# Designing a minibinder for excisionase

An isoleucine on a beta strand anchors the binding site on our target, an excisionase from Pseudomonadota. Around it lie other nonpolar side chains, several basic residues, and backbone groups available for hydrogen bonding.

Target sequence: MHTTTETTAPNRAPLPPVKRLATIEQVPAMYPFTAAALRDLKFRAHDRTNSRGETIKGNGTGPAGVWIQIGRKVLVDLDAFEAWIDSHRGQ

Starting binder, 63 residues in three helices: PSPQIYSLAEQFVDIFHGDKDLTEKEFERNARELARAMGYSPDQTREFVRAAKEIKAEIEANQ

Folding the sequences together gives this model.
């Protein structure tokens, strides 16, 4: 029972922790959010300016790093999402 | 490749392998973008892209 010599990368940059990723359609199976709620969270992720020059505050998911745009797809960083949820647990 | 890189590559391929609008070059570019978002070095990025292409090819061969 020797799992021998896994080829550990030579002493180059250490690997960052593996992020857990999901699409908006996958997240509802894991967390109590609908796809519609997630799309709304992403839409409001950052501060915006309306046509009158007023700042509309975002919900913090943008600065928290929840959304990862890769090409045309948006992925959810599940670790960042959990942290955002925890910081907004008001009960 | 390391198990961590391979695990991320499996997630990546699972998400992107069915997108018929992606050319091979776009698939590779998306993989590099994800690797950079994860903080990978250039060598780690190359390993990730290679792993993603291998997994995609394996999935398509089994369809």
């Amino acid at each position: 029972m020797h799992t021998t010599t896994e080829t550990t990368a030579p002493n180059r940059a250490p690997l960052p922790p593996v992020k857990r990723l999901a699409t908006i359609e996958q997240v509802p199976a894991m967390y109590p959010f609908t796809a519609a709620a997630l799309r709304d969270l992403k839409f409001r992720a950052h501060d915006r300016t309306n046509s009158r020059g007023e700042t509309i505050k975002g919900n913090g998911t943008g600065p928290a790093g929840v959304w990862i745009q890769i090409g045309r797809k948006v992925l959810v960083d599940l670790d960042a999402f959990e942290a955002w949820i925890d910081s907004h647990r008001g009960q | 490749p390391s198990p961590q890189i391979y695990s991320l590559a499996e997630q990546f391929v699972d998400i992107f392998h069915g997108d018929k609008d992606l050319t091979e070059k776009e698939f590779e570019r998306n993989a590099r973008e994800l690797a950079r978002a994860m903080g990978y070095s250039p060598d780690q990025t190359r390993e990730f892209v290679r792993a993603a292409k291998e997994i995609k090819a394996e999935i398509e061969a089994n369809q």

That isoleucine is the target's Ile70, and the binder's Phe16, Asn30, Glu33 and Leu34 gather around it. On a target loop, Leu15 meets the binder's Gln4, Ile5, Tyr40 and Gln44.

All structures and outcomes here are computed, not measured. Each step makes one or two mutations in the template, the best binder so far, and only a variant that does better replaces it.

## Step 1: Phe12 and Leu34

Are Phe12 to Asp and Leu34 to Arg likely to make the binder stickier toward the target?

Prediction: No, likely far less sticky, so the template stays.

Leu34, on helix 2, rests against the target's Leu21 and Ile70, while Phe12, on helix 1, has no lasting target contact. The variant cannot be placed reliably on the target. Putting charges at these oily positions may disrupt the interface, the binder's fold, or both.

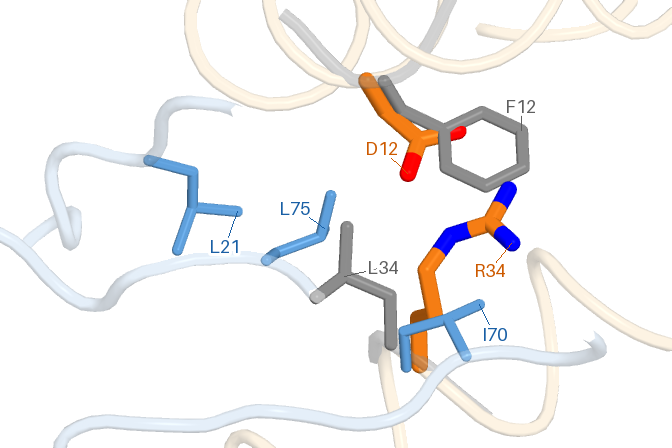
Leu34 to Arg and Phe12 to Asp, laid onto the template's pose near target Leu21, Ile70 and Leu75, with old side chains gray, new ones orange and target residues blue. Each close-up shows one of several predicted models, with close polar atoms joined by dashes; the discussion ignores those that don't recur across predictions.

## Step 2: Phe16 and Thr45

Do Phe16 to Ile and Thr45 to Val make this a weaker binder in the model?

Prediction: Yes, weaker, and neither mutation is kept.

Phe16, on helix 1, lies against the target's Ile70 and Lys73. Isoleucine only grazes Lys73, and the binder's Gln11 loses its hydrogen bond to the target's Leu21 backbone. Position 45, on helix 3, stays off the interface. A beta-branched residue may fit position 16 awkwardly, though either mutation could be responsible.

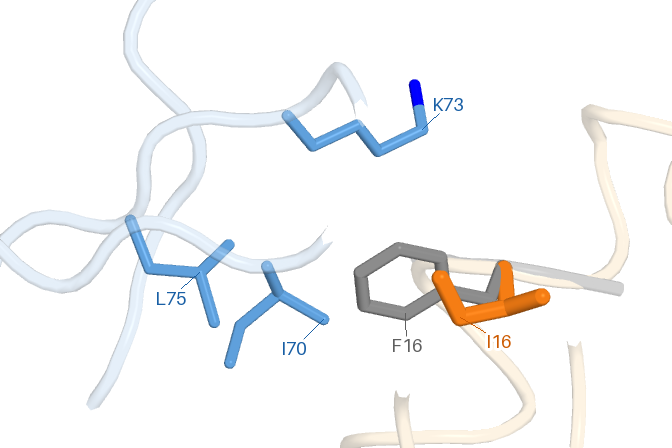
Phe16 to Ile, with target Ile70, Lys73 and Leu75.

## Step 3: Phe16

Can you tell whether Phe16 to Gln improves or worsens predicted binding?

Prediction: Neither; it looks neutral, and the template keeps Phe16.

Glutamine only brushes the target's Ile70 and Lys73, and the binder's Gln11 loses its hydrogen bond to the target's Lys19 backbone. These losses make little difference, which suggests that the aromatic ring is dispensable.

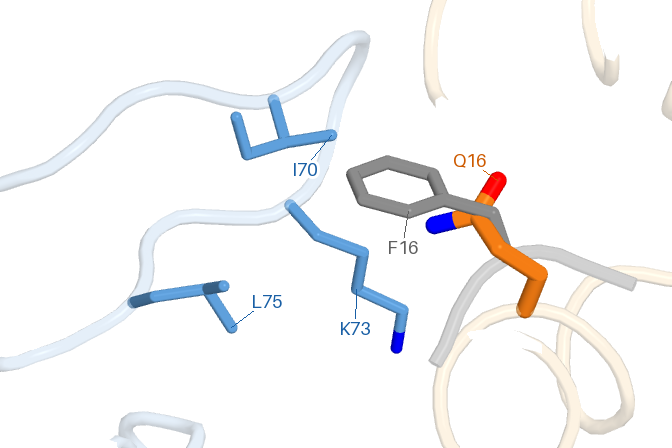
Phe16 to Gln, with target Ile70, Lys73 and Leu75.

## Step 4: Gln11 and Asp21

Are Gln11 to Ile and Asp21 to Glu likely to make the binder stickier?

Prediction: No, likely less sticky, so both are dropped.

From helix 1, Gln11 hydrogen-bonds to the backbone of the target's Lys19 and Leu21. Isoleucine has no polar group to replace that amide and merely skims them. The lost bonds are a plausible cause, although the loop mutation, which brings Glu21 into faint contact with the target's Arg72, may contribute.

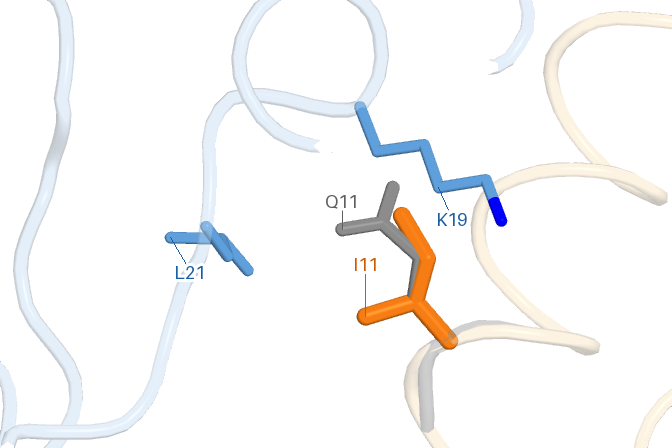
Gln11 to Ile, with target Lys19 and Leu21 and the old binder laid onto the new pose.

## Step 5: Phe16 and Gly39

Do Phe16 to Trp and Gly39 to Ile weaken predicted binding?

Prediction: Yes, it is weaker, and the template stands.

Tryptophan keeps the contacts with the target's Ile70 and Lys73 and also reaches Leu75, while position 39 has no stable target contact either way. The contacts therefore do not explain the decline. The larger ring may crowd its neighbours, or the binder's loop may need a backbone shape that glycine adopts more easily.

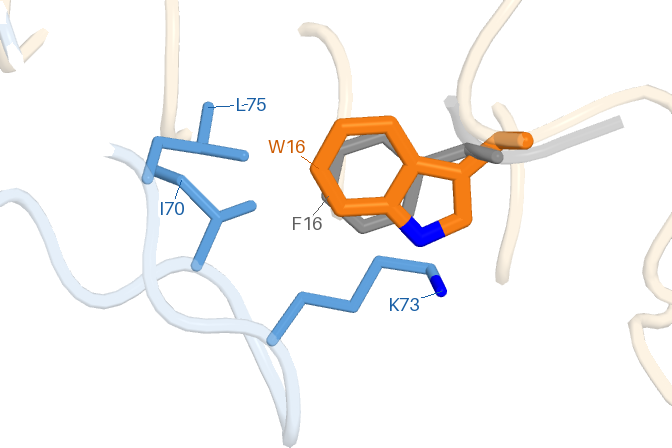
Phe16 to Trp, with target Ile70, Lys73 and Leu75.

## Step 6: Glu33 and Lys53

Can you tell whether Glu33 to Gln and Lys53 to Phe improve or worsen predicted binding?

Prediction: They improve it, and both enter the template.

Glu33, on helix 2, leans on the target's Ile70 and hydrogen-bonds to its Gly71 backbone. Glutamine does both and adds a bond to the target's Gln69 backbone. An amide can donate hydrogen bonds where a carboxylate only accepts them, which may explain the gain. Position 53, on helix 3, remains off the interface, but an indirect effect is possible.

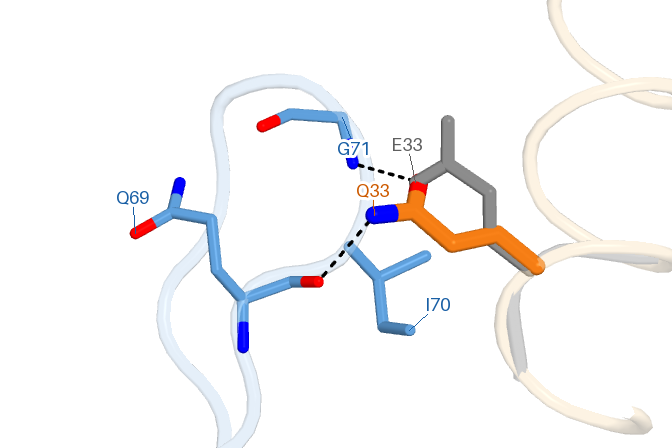
Glu33 to Gln, with target Gln69, Ile70 and Gly71 and the old binder laid onto the new pose.

## Step 7: Asp43

Is Asp43 to Ala likely to make the binder stickier?

Prediction: No, likely unchanged, so Asp43 stays.

Neither side chain at this helix 3 position holds on to the target, and the charge appears to matter little. The binder's Tyr40 slips off the target's Leu15 without an evident cost.

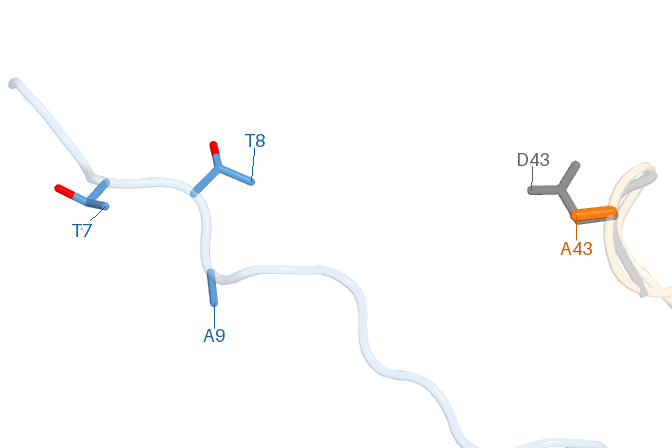
Asp43 to Ala, with target Thr7, Thr8 and Ala9.

## Step 8: Gln4 and Thr45

Do Gln4 to Glu and Thr45 to Val make this a weaker binder in the model?

Prediction: No, binding is about the same, and neither is adopted.

On helix 1, glutamate sits against the target's Leu15 and Val18 just as glutamine does. The two are similar in shape, so this contact may depend more on their carbon chains than on charge. Position 45 again makes no lasting target contact.

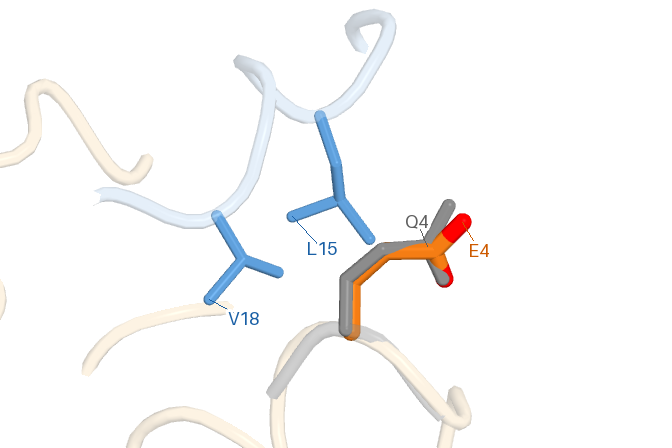
Gln4 to Glu, with target Leu15 and Val18.

## Step 9: Ala37

Can you tell whether Ala37 to Val improves or worsens predicted binding?

Prediction: It improves it, and Val37 joins the template.

From helix 2, alanine scarcely reaches the target's Ile68, whereas valine settles against it. This mutation comes alone, so it earns the credit. Its extra methyl groups probably fill a small hydrophobic gap beside the strand.

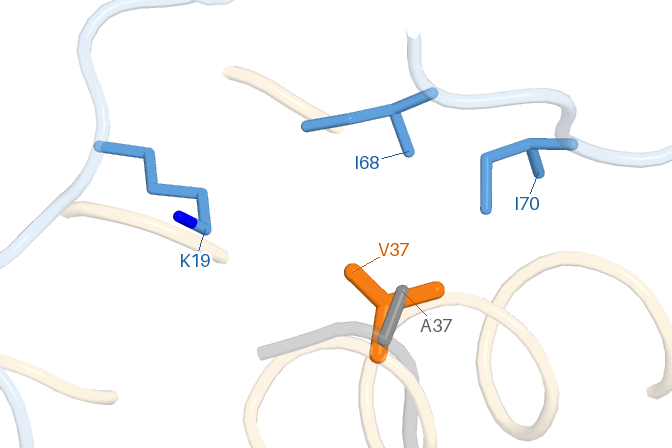
Ala37 to Val, with target Lys19, Ile68 and Ile70.

## Step 10: Ser7 and Val37

Are Ser7 to Ala and Val37 to Met likely to make the binder stickier?

Prediction: No, likely less sticky, so Ser7 and Val37 remain.

Methionine keeps hold of the target's Ile68 and extends to Ile70, while on helix 1 alanine gives up serine's contact with the target's Val18. A long, flexible chain may suit position 37 less well than compact valine, but its effect cannot be separated from the loss at position 7.

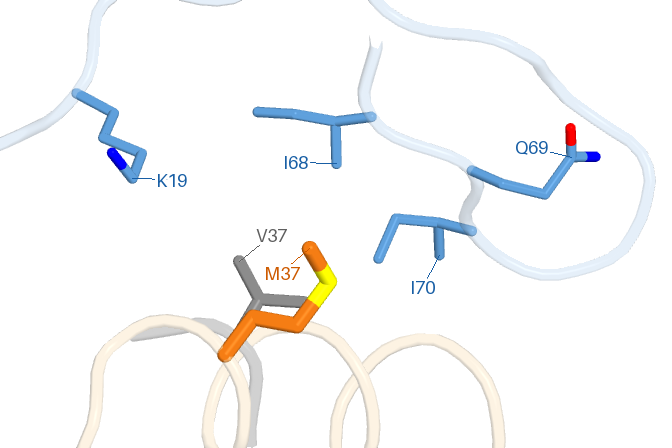
Val37 to Met, with target Lys19, Ile68, Gln69 and Ile70.

## Step 11: Ser2 and Phe16

Do Ser2 to Trp and Phe16 to Met weaken predicted binding?

Prediction: Yes, it is far weaker, and both are discarded.

Near the binder's N terminus, Trp2 presses on the target's Leu15, which serine only grazes. Met16 keeps the target's Lys73 but loses Ile70. The binder's Asp19 gains a salt bridge to the target's Arg72, yet Ser7 and Tyr40 let go of the target's Val18 and Leu15, respectively. Since glutamine is tolerated at position 16, crowding by Trp2 is a reasonable, unproven suspect.

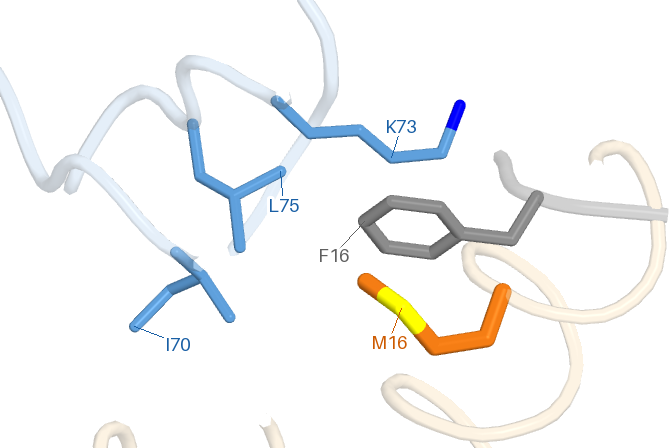
Phe16 to Met, with target Ile70, Lys73 and Leu75.

## Step 12: Ile5 and Asp19

Can you tell whether Ile5 to Glu and Asp19 to Trp improve or worsen predicted binding?

Prediction: They worsen it greatly, leaving the template as it is.

On helix 1, glutamate loses isoleucine's hydrophobic contact with the target's Leu15. In the following loop, Trp19 lies against the target's Lys73, which aspartate hardly reaches. The binder's Ile15 and Tyr40 lose the target's Lys73 and Leu15, respectively, and its Gln4 shifts from target Val18 to Pro16. Each mutation may unsettle its own end of the interface.

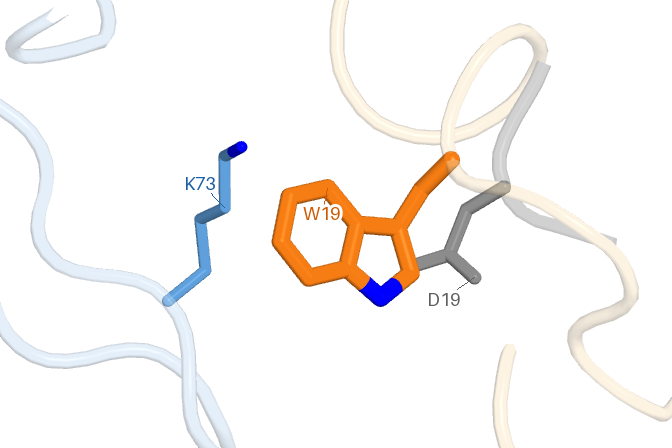
Asp19 to Trp, with target Lys73.

## Step 13: Ile15 and Leu22

Are Ile15 to Val and Leu22 to Gln likely to make the binder stickier?

Prediction: No, likely less sticky, so neither is kept.

In the template, Ile15 on helix 1 spans the target's Leu21, Thr23, Lys73 and Leu75. The shorter valine loses the leucines. The binder's Gln11 also loses its backbone hydrogen bonds, and its Ser7 leaves the target's Val18. Isoleucine's reach may help seat the helix, although the loop mutation at position 22 also removes a light touch on the target's Arg72.

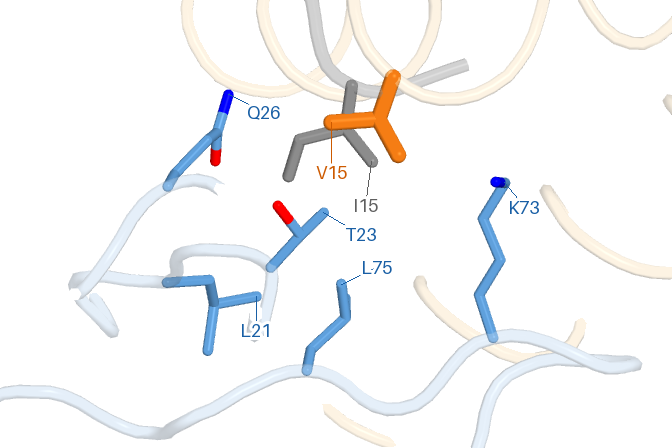
Ile15 to Val, with target Leu21, Thr23, Gln26, Lys73 and Leu75.

## Step 14: Met38

Does Met38 to Leu make this a weaker binder in the model?

Prediction: Yes, weaker, and the template is unchanged.

At the end of helix 2, methionine meets the target's Pro16 and Lys19, whereas leucine retains only Lys19. Both side chains are hydrophobic and similar in size, so leucine's branched shape may fit this target loop poorly.

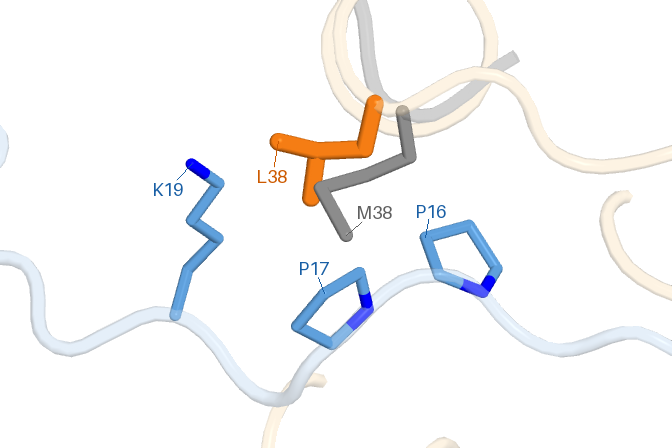
Met38 to Leu, with target Pro16, Pro17 and Lys19.

## Step 15: Leu8 and Phe12

Can you tell whether Leu8 to Trp and Phe12 to Met improve or worsen predicted binding?

Prediction: They worsen it sharply, and both are dropped.

These helix 1 residues touch the target only lightly. Position 8 still skims the target's Val18 and Lys19 but loses Leu21, and position 12 loses target Ile70. Although the binder's Val37 gains target Lys19, Gln11 loses its backbone hydrogen bonds and Ser7 leaves target Val18. The mutations may alter the binder's internal packing and displace the helix.

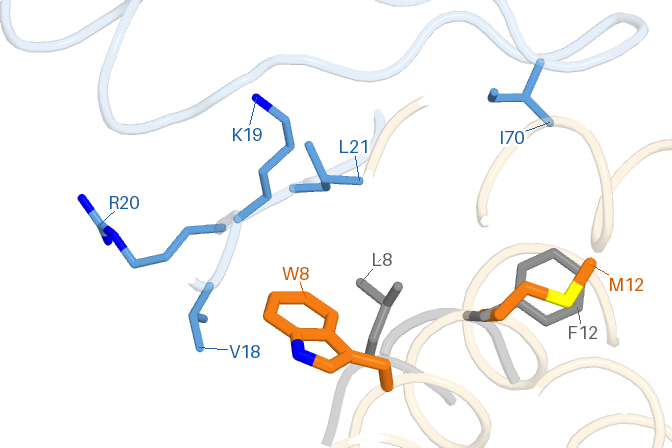
Leu8 to Trp and Phe12 to Met, with target Val18, Lys19, Arg20, Leu21 and Ile70.

## Step 16: Met38 and Ser41

Are Met38 to Ala and Ser41 to Thr likely to make the binder stickier?

Prediction: Yes, likely stickier, and both enter the template.

Alanine only brushes the target's Pro16 and Lys19, where methionine makes firm contact, and the binder's Ser7 loses target Val18. Loop position 41 stays off the interface. The contacts do not explain the gain. Alanine might ease crowding or threonine might steady the loop, but neither is tested alone.

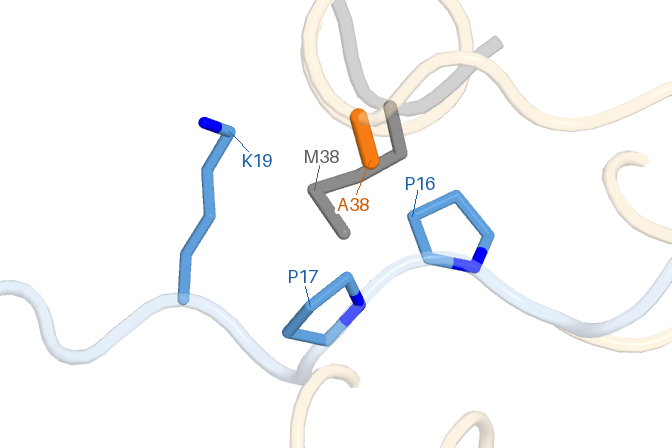
Met38 to Ala, with target Pro16, Pro17 and Lys19.

## What this target wants

The best design carries Glu33 to Gln, Ala37 to Val, Met38 to Ala, Ser41 to Thr and Lys53 to Phe. It is predicted to bind far better than the starting binder, with a confidently modelled interface.

Final binder: PSPQIYSLAEQFVDIFHGDKDLTEKEFERNARQLARVAGYTPDQTREFVRAAFEIKAEIEANQ

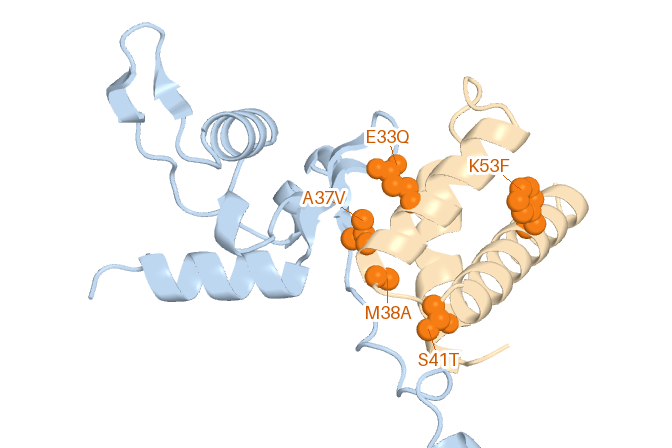
The final complex, with the target pale blue, the binder pale orange and side chains that differ from the start as orange spheres.

The predictions favor well-fitted nonpolar side chains over the target's strands: Ile15 against target Thr23, Lys73 and Leu75, Leu34 against target Leu21 and Ile70, and compact Val37 against target Ile68. On the target's loop, they favor covering Leu15 with the binder's Ile5 and Tyr40, alongside Gln4 and Gln44. They also favor amides at binder positions 11 and 33, which hydrogen-bond to the target's backbone. Valine at 37 has the clearest support, since the other preferences rest on paired mutations or on contacts alone.

Binder position 4 appears to accept glutamate, position 16 accepts glutamine, and position 38 does well as alanine alongside Thr41. The predictions disfavor leucine at 38 and, with the uncertainty of paired mutations, charges at 5, 12 and 34, a nonpolar residue at 11, a shorter one at 15, and methionine at 37. Every variant with an added tryptophan fares worse, even where it gains contacts, so the predictions favor a close fit over added bulk.